Target, a bacterial phospholipid/glycerol acyltransferase domain-containing protein: MNFIPAKESPVFIKVFRLYTKLLFKWRFKTVWLKQEYEPCSQCKTVYYLNHHSWWDGLIPLMLNEYRFRQQARAIMEDKQMKTYPLFRKIGAFSINRDNPRKAISSLRYAVQSFERDNASLFIYPEGTITPIGSSMNFENGLAWLHEKMDNVDFVPIGIYMHTIRHSKPELHLHVGRSIRLKDSLPKEEKTAHFENVLDQMLAELRETAGFDNREFEQFL

Starting design, an 88-residue minibinder: MKEEYLINLFIYLFEENEDMRKLIRENKGDEDFQEIREIFPDDFKEVEDDEELYDEVLNNEEYKEAFEEINKFHVKLMKEFLKERGGR

Folding the sequences together gives this model.
Amino acid sequence: MNFIPAKESPVFIKVFRLYTKLLFKWRFKTVWLKQEYEPCSQCKTVYYLNHHSWWDGLIPLMLNEYRFRQQARAIMEDKQMKTYPLFRKIGAFSINRDNPRKAISSLRYAVQSFERDNASLFIYPEGTITPIGSSMNFENGLAWLHEKMDNVDFVPIGIYMHTIRHSKPELHLHVGRSIRLKDSLPKEEKTAHFENVLDQMLAELRETAGFDNREFEQFL
Amino acid sequence: MKEEYLINLFIYLFEENEDMRKLIRENKGDEDFQEIREIFPDDFKEVEDDEELYDEVLNNEEYKEAFEEINKFHVKLMKEFLKERGGR
């Protein structure tokens, strides 16, 4: 048992979007966005993000509903989906990281989701995802997806929260550029590159956020 | 004080909540809240008072179910948030 497919509800998405915007306005002094990637109307995209806090599950909804406007789905740990079943109504589907065969099935569902027009996927590649038949390593999940999909942009999103200027935290989001990798690269090299790009984005955020916001705009 | 505020805010957001209506009204200039009519059924088009519109939405079973589910999520979320901060 255990796989939970996405089951989007348009009414729920509209109401939950408003709730989530109010929740972010309540929680954060300001939400800042630096956006370098803008999907075209036919673009298909995999977005990958650092895992920062429990707020991670709500950031994709905000970004998609206000900026990307794609048919978004997201990978979510099955234990978390059982705790928060509503997430399937906004496009989440489950993965079981402790069972490699079930994890591969979830990744196949992710690939199938890209048959939809302007499809997108949000993934948090913490940990490692390994090839079929071995223990899953979430770090290799992006590389695996890259090997299975053609004409899909891979875009890093950096998430940084701080209280440098105010006791109420500020949230900085950096949507980076699409990453170009040769299909022939080994999975480990693809994974290292994806990690390095996001690590460098986070280092830049730590250096400048709260001190120099000229490249950021208020979001939400 | 923070725990009481968070619980009260949640109660106000989802149960004929004057504060939720006030919060939405205070953000009426926000483009997002100008789209509120897209959430409400078309038969609300002749309602001139925002409060009447919200009352009719809350009596709609599909929206009512959405608010109830979000209410459950909010309670769980606030409990997790308070655990992370409720050490010292």

The target site is largely helical, with a hydrophobic face (Val11, Phe12, Val15, Phe16, Leu18, Tyr19) bordered by basic residues (Lys14, Arg17, Lys21, Lys89). All structures and binding outcomes here are computed by a model rather than measured.

## Step 1

Problem: Binder Glu35 grazes target Arg17, while Ile70, in binder helix 6, packs against target Phe12, Val15, Phe16 and Tyr19. What does Glu35→Gly + Ile70→Tyr do?

Solution: The model finds binding far less likely and cannot place the binder reliably. Tyrosine may crowd the hydrophobic patch, or glycine may loosen binder helix 3.

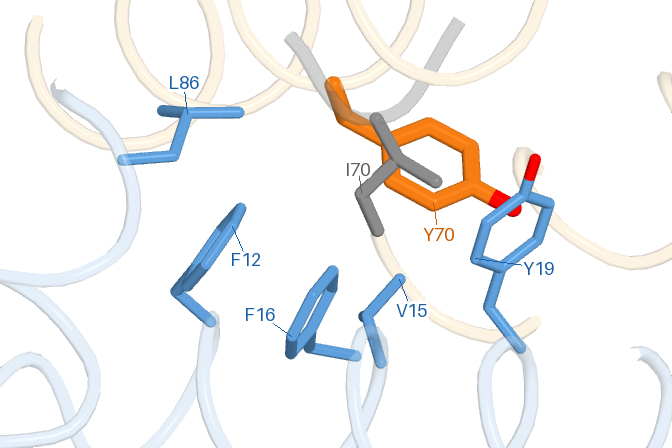
Ile70→Tyr, with the old side chain gray, the new one orange, and target residues, including Phe12, Val15, Phe16 and Tyr19, blue. In every panel, a dashed line is a polar contact in that particular model; the discussion ignores those that don't recur across predictions.

## Step 2

Problem: In binder helix 6, Ala66 touches target Phe12, and Leu77 touches target Leu23 and Trp54. How does Ala66→Asn + Leu77→Met fare?

Solution: It is less likely to bind, by the model. Both positions keep their partners and Met77 adds target Tyr84, but the binder shifts, losing salt bridges to target Arg17 and Lys21. Polar asparagine may suit its greasy surroundings poorly, though either mutation could be responsible.

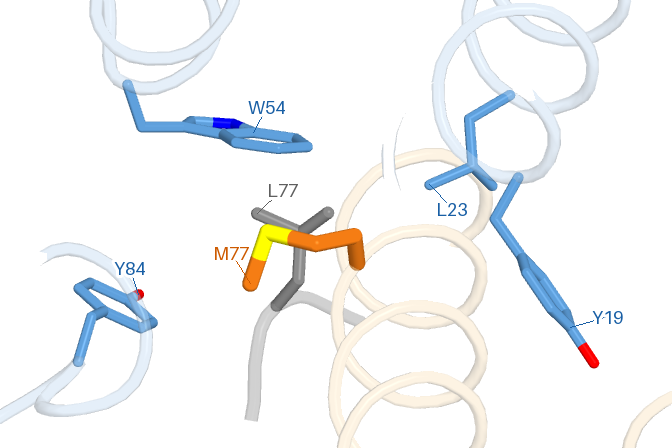
Leu77→Met with target Leu23, Trp54 and Tyr84.

## Step 3

Problem: Binder Glu38, in helix 3, brushes target Lys14, and Ile70 sits in the patch around target Phe16. What follows from Glu38→Asp + Ile70→Lys?

Solution: Predicted binding becomes far less likely, with no dependable pose. Burying lysine's charge is a plausible cause, although it is not tested alone.

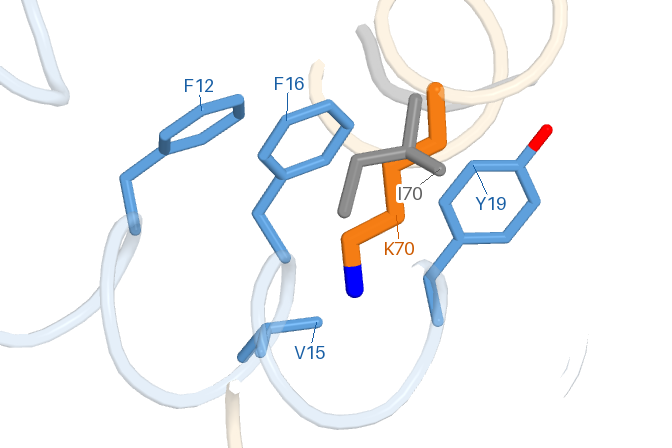
Ile70→Lys overlaid on the earlier pose, with target Phe12, Val15, Phe16 and Tyr19.

## Step 4

Problem: Binder Leu77 rests on target Leu23 and Trp54. Does Leu77→Tyr change the prediction?

Solution: Binding is about as likely as before, by the model. Tyr77 keeps those partners, reaches target Trp55 and hydrogen-bonds to target Arg27. Salt bridges lost as the binder shifts may offset these gains.

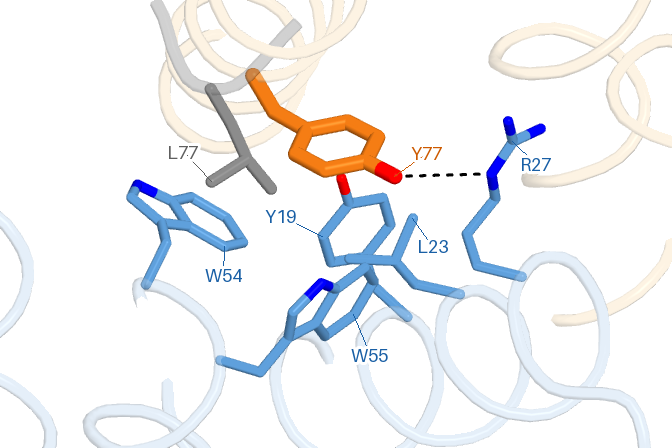
Leu77→Tyr with target Leu23, Arg27, Trp54 and Trp55.

## Step 5

Problem: Leu9, in binder helix 1, has no lasting contact with the target. What happens with Leu9→Pro?

Solution: The modelled chance of binding hardly moves. Pro9 makes no steady contact either, which may be why a helix-breaking residue is tolerated.

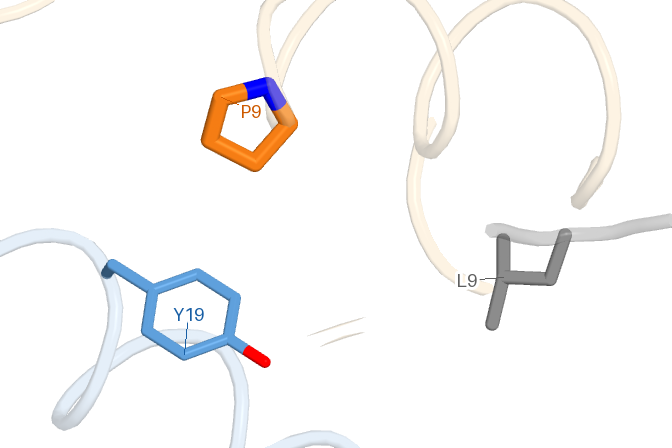
Leu9→Pro with target Tyr19, the old binder overlaid on the new pose.

## Step 6

Problem: Binder Glu69 pairs with target Lys89 and touches target Phe12 and Leu86. A helical turn away, Phe73 lies among target Phe16, Tyr19, Tyr84, Leu86 and Phe87. What about Glu69→Arg + Phe73→Glu?

Solution: This variant is far less likely to bind, by the model, and its placement is uncertain. Arginine may repel target Lys89, while glutamate would put charge into an aromatic cluster.

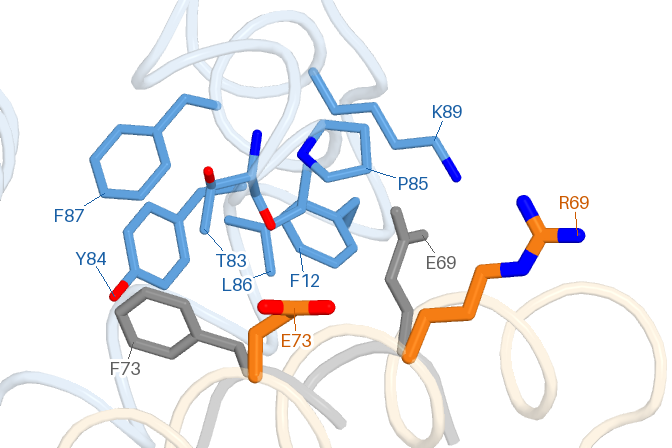
Glu69→Arg + Phe73→Glu overlaid on the earlier pose, with target Tyr84, Leu86, Phe87 and Lys89.

## Step 7

Problem: Asp32, in binder helix 3, forms salt bridges with target Arg17 and Lys21 and a hydrogen bond with target Tyr66. How does Asp32→Gln compare?

Solution: The model rates binding about equally likely. The binder repositions, with Gln32 touching target Trp26 and making a backbone hydrogen bond to it. New helix 1 contacts with target Leu18 and Leu22 may compensate for the missing charge pairs.

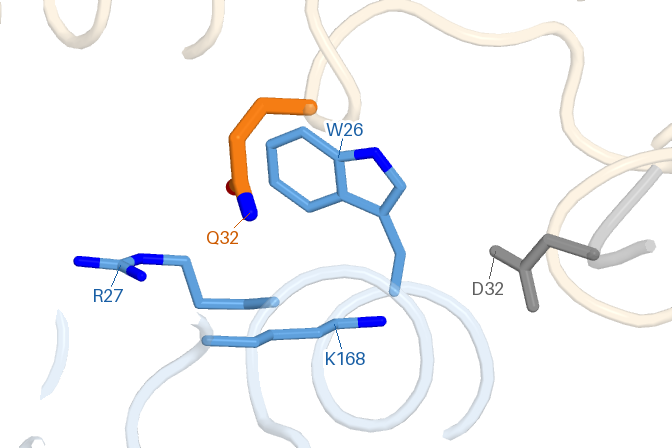
Asp32→Gln with target Trp26, Arg27 and Lys168, the old binder overlaid on the new pose.

## Step 8

Problem: Binder Glu69 bridges to target Lys89 while lying against target Phe12 and Leu86. What does Glu69→Phe do?

Solution: The predicted likelihood of binding holds about level. In a shifted pose, Phe69 meets target Phe12, Phe16, Tyr84, Leu86 and Phe87, so hydrophobic packing seems able to replace the salt bridge.

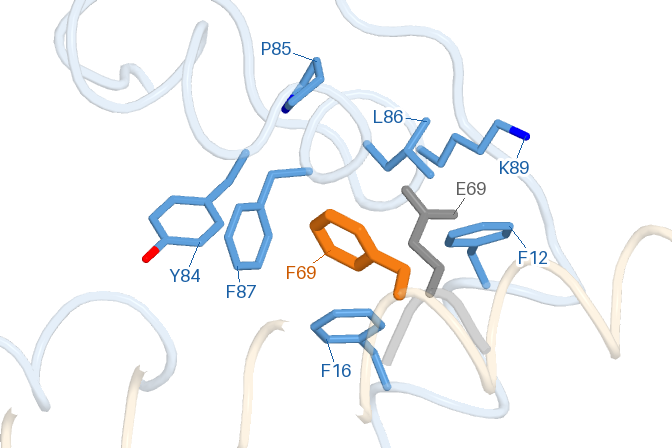
Glu69→Phe with target Phe12, Phe16, Leu86, Phe87 and Lys89.

## Step 9

Problem: Binder Glu69 again starts paired with target Lys89. How does Glu69→Lys fare?

Solution: By the model, binding is far less likely, and no trustworthy pose emerges. Since phenylalanine is tolerated, the likely trouble is positive charge beside target Lys89, more than the lost salt bridge.

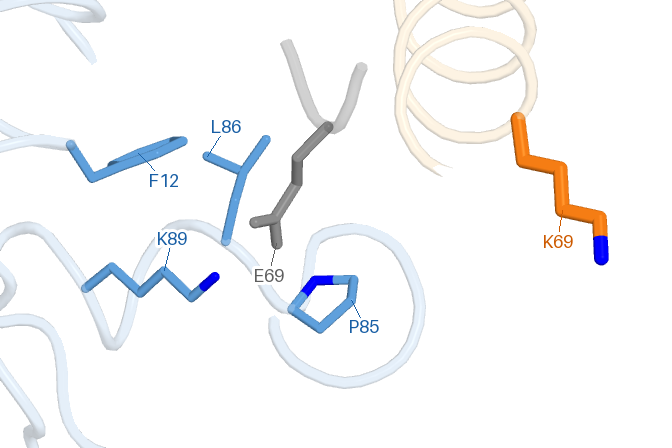
Glu69→Lys overlaid on the earlier pose, with target Phe12, Leu86 and Lys89.

## Step 10

Problem: Ile39, in binder helix 3, contacts target Lys14, Val15 and Leu18. What comes of Ile39→Met?

Solution: The design is about as likely to bind, by the model. Met39 touches target Trp26 instead, and binder Asp30 and Asp32 lose their salt bridges. New packing of binder Phe10 against target Leu18 and Tyr19 may balance that loss.

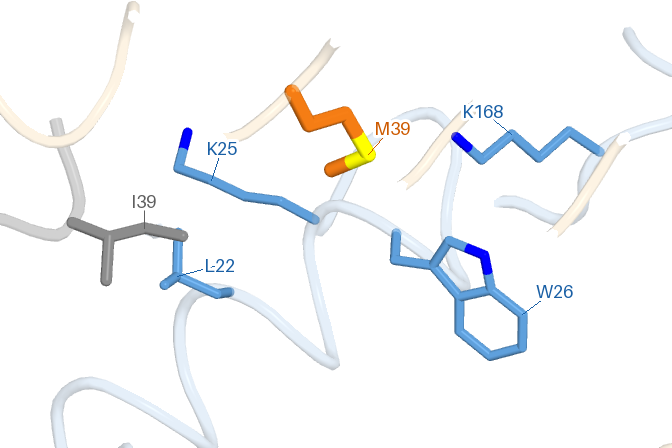
Ile39→Met with target Leu22, Lys25 and Trp26, the old binder overlaid on the new pose.

## Step 11

Problem: Binder Ile70 sits against target Phe12, Val15, Phe16 and Tyr19. What is the effect of Ile70→Arg?

Solution: The computed chance of binding drops sharply, leaving no reliable pose. This lone mutation, read with steps 1 and 3, suggests that the patch needs a compact, nonpolar side chain.

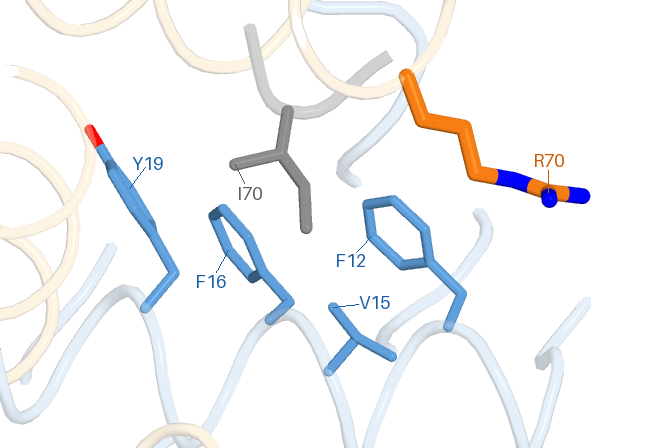
Ile70→Arg overlaid on the earlier pose, with target Phe12, Val15, Phe16 and Tyr19.

## Step 12

Problem: Binder Glu35 only skims target Arg17, and Glu84, late in helix 6, has no steady partner. Does Glu35→Tyr + Glu84→Asp matter?

Solution: The model sees little difference in the likelihood of binding. The binder shifts, but neither new residue steadily engages the target, perhaps explaining the tie. The starting sequence remains the best design so far.

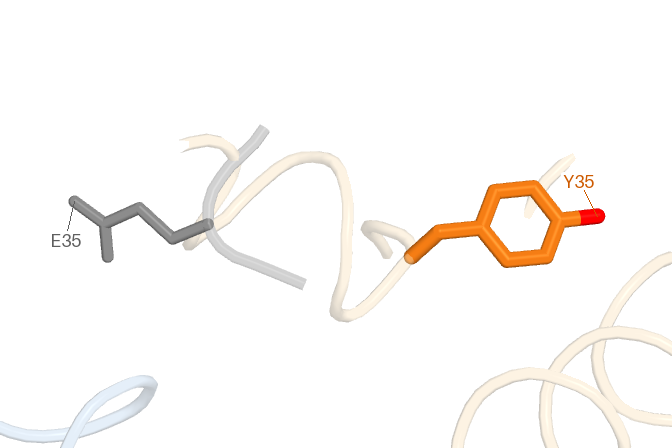
Glu35→Tyr, the old binder overlaid on the new pose, with no target residue near enough to draw.

## Step 13

Problem: Binder Ala66 touches target Phe12. How does Ala66→Ile compare?

Solution: It is far more likely to bind, by the model, and becomes the best design so far. Ile66 spans target Val11, Phe12 and Val15, and binder Phe10 gains target Leu18. The larger nonpolar side chain probably fills space that alanine leaves open, without asparagine's polarity.

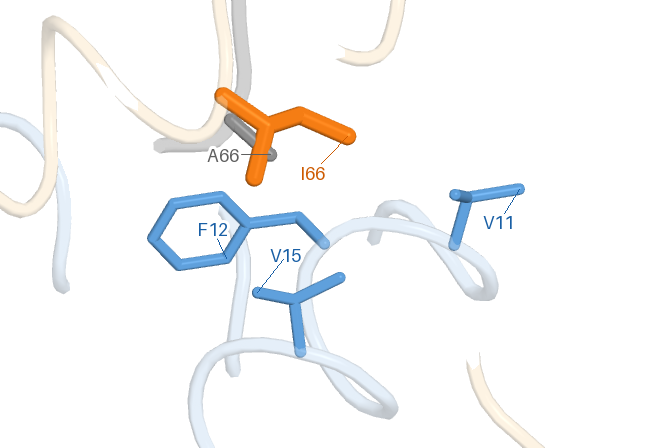
Ala66→Ile with target Val11, Phe12 and Val15.

## Step 14

Problem: In helix 6 of the Ile66 design, Glu62 touches target Val11, and His74 packs against and hydrogen-bonds to target Tyr19. What does Glu62→Ser + His74→Leu do?

Solution: The model finds binding more likely, and both mutations carry forward. Ser62 has no steady contact, while Leu74 still packs against target Tyr19. Binder Phe10 and Asn27 gain hydrogen bonds to target Tyr19 and Lys25 respectively, though some helix 6 contacts go. Leucine may suit this hydrophobic face better, but neither mutation is tested alone.

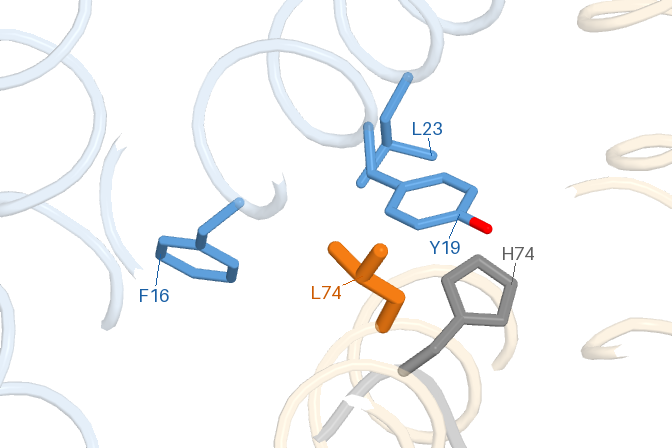
His74→Leu with target Phe16, Tyr19 and Leu23.

## Step 15

Problem: In the best design so far, Ile36 of helix 3 contacts target Lys14, Val15 and Leu18, and Glu80 of helix 6 contacts target Trp54. What about Ile36→Leu + Glu80→Gln?

Solution: Binding becomes far less likely in the model, with no settled placement. The contacts do not explain so large an effect from such conservative changes.

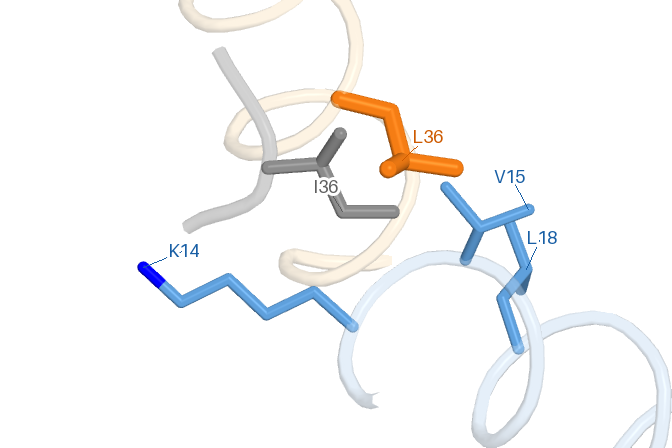
Ile36→Leu with target Lys14, Val15 and Leu18.

## Step 16

Problem: Binder Asp32 still pairs with target Arg17 and Lys21 and hydrogen-bonds to target Tyr66. How does Asp32→Phe fare?

Solution: The variant is far less likely to bind, by the model, and lacks a credible pose. A bulky nonpolar ring probably suits this charged edge poorly; glutamine, tolerated in the starting design, is at least polar.

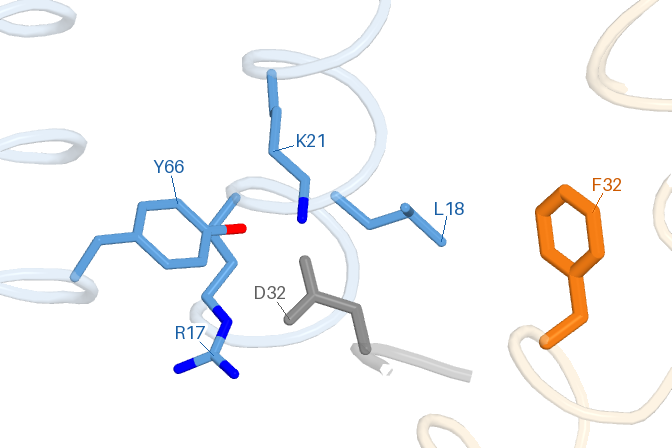
Asp32→Phe overlaid on the earlier pose, with target Arg17, Lys21 and Tyr66.

## What the predictions favor

The best design overall carries Glu62→Ser + Ala66→Ile + His74→Leu and is predicted to be far more likely to bind than the start.

Final sequence: MKEEYLINLFIYLFEENEDMRKLIRENKGDEDFQEIREIFPDDFKEVEDDEELYDEVLNNESYKEIFEEINKFLVKLMKEFLKERGGR

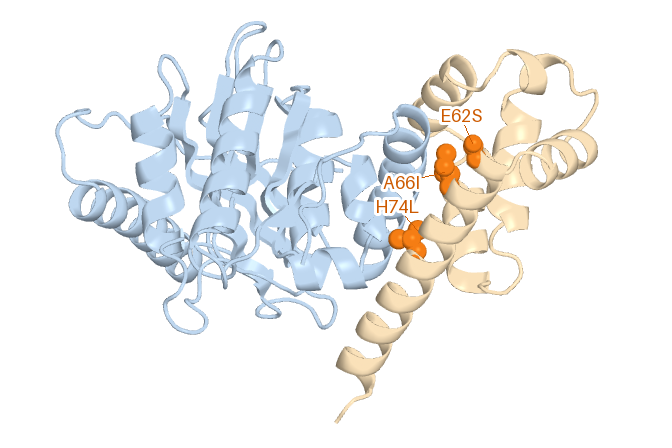
The final complex, with the target pale blue, the binder pale orange and the mutated side chains as orange spheres.

The predictions favor a hydrophobic stripe along binder helix 6: branched aliphatic residues at 66 and 70 against the patch around target Phe12, and aromatic Phe73 among target Phe16, Tyr84 and Phe87. Leu74 and Leu77 extend it toward target Tyr19 and Trp54. The evidence is most direct at 66 and 70.

In binder helix 3, the favored design sets Ile36 against target Val15 and Leu18, with polar Asp32 facing target Arg17 and Lys21. Binder position 69 accepts glutamate or phenylalanine. The predictions argue against positive charge at binder 69 or 70 and phenylalanine at 32, and, less certainly, against tyrosine at 70 or negative charge at 73.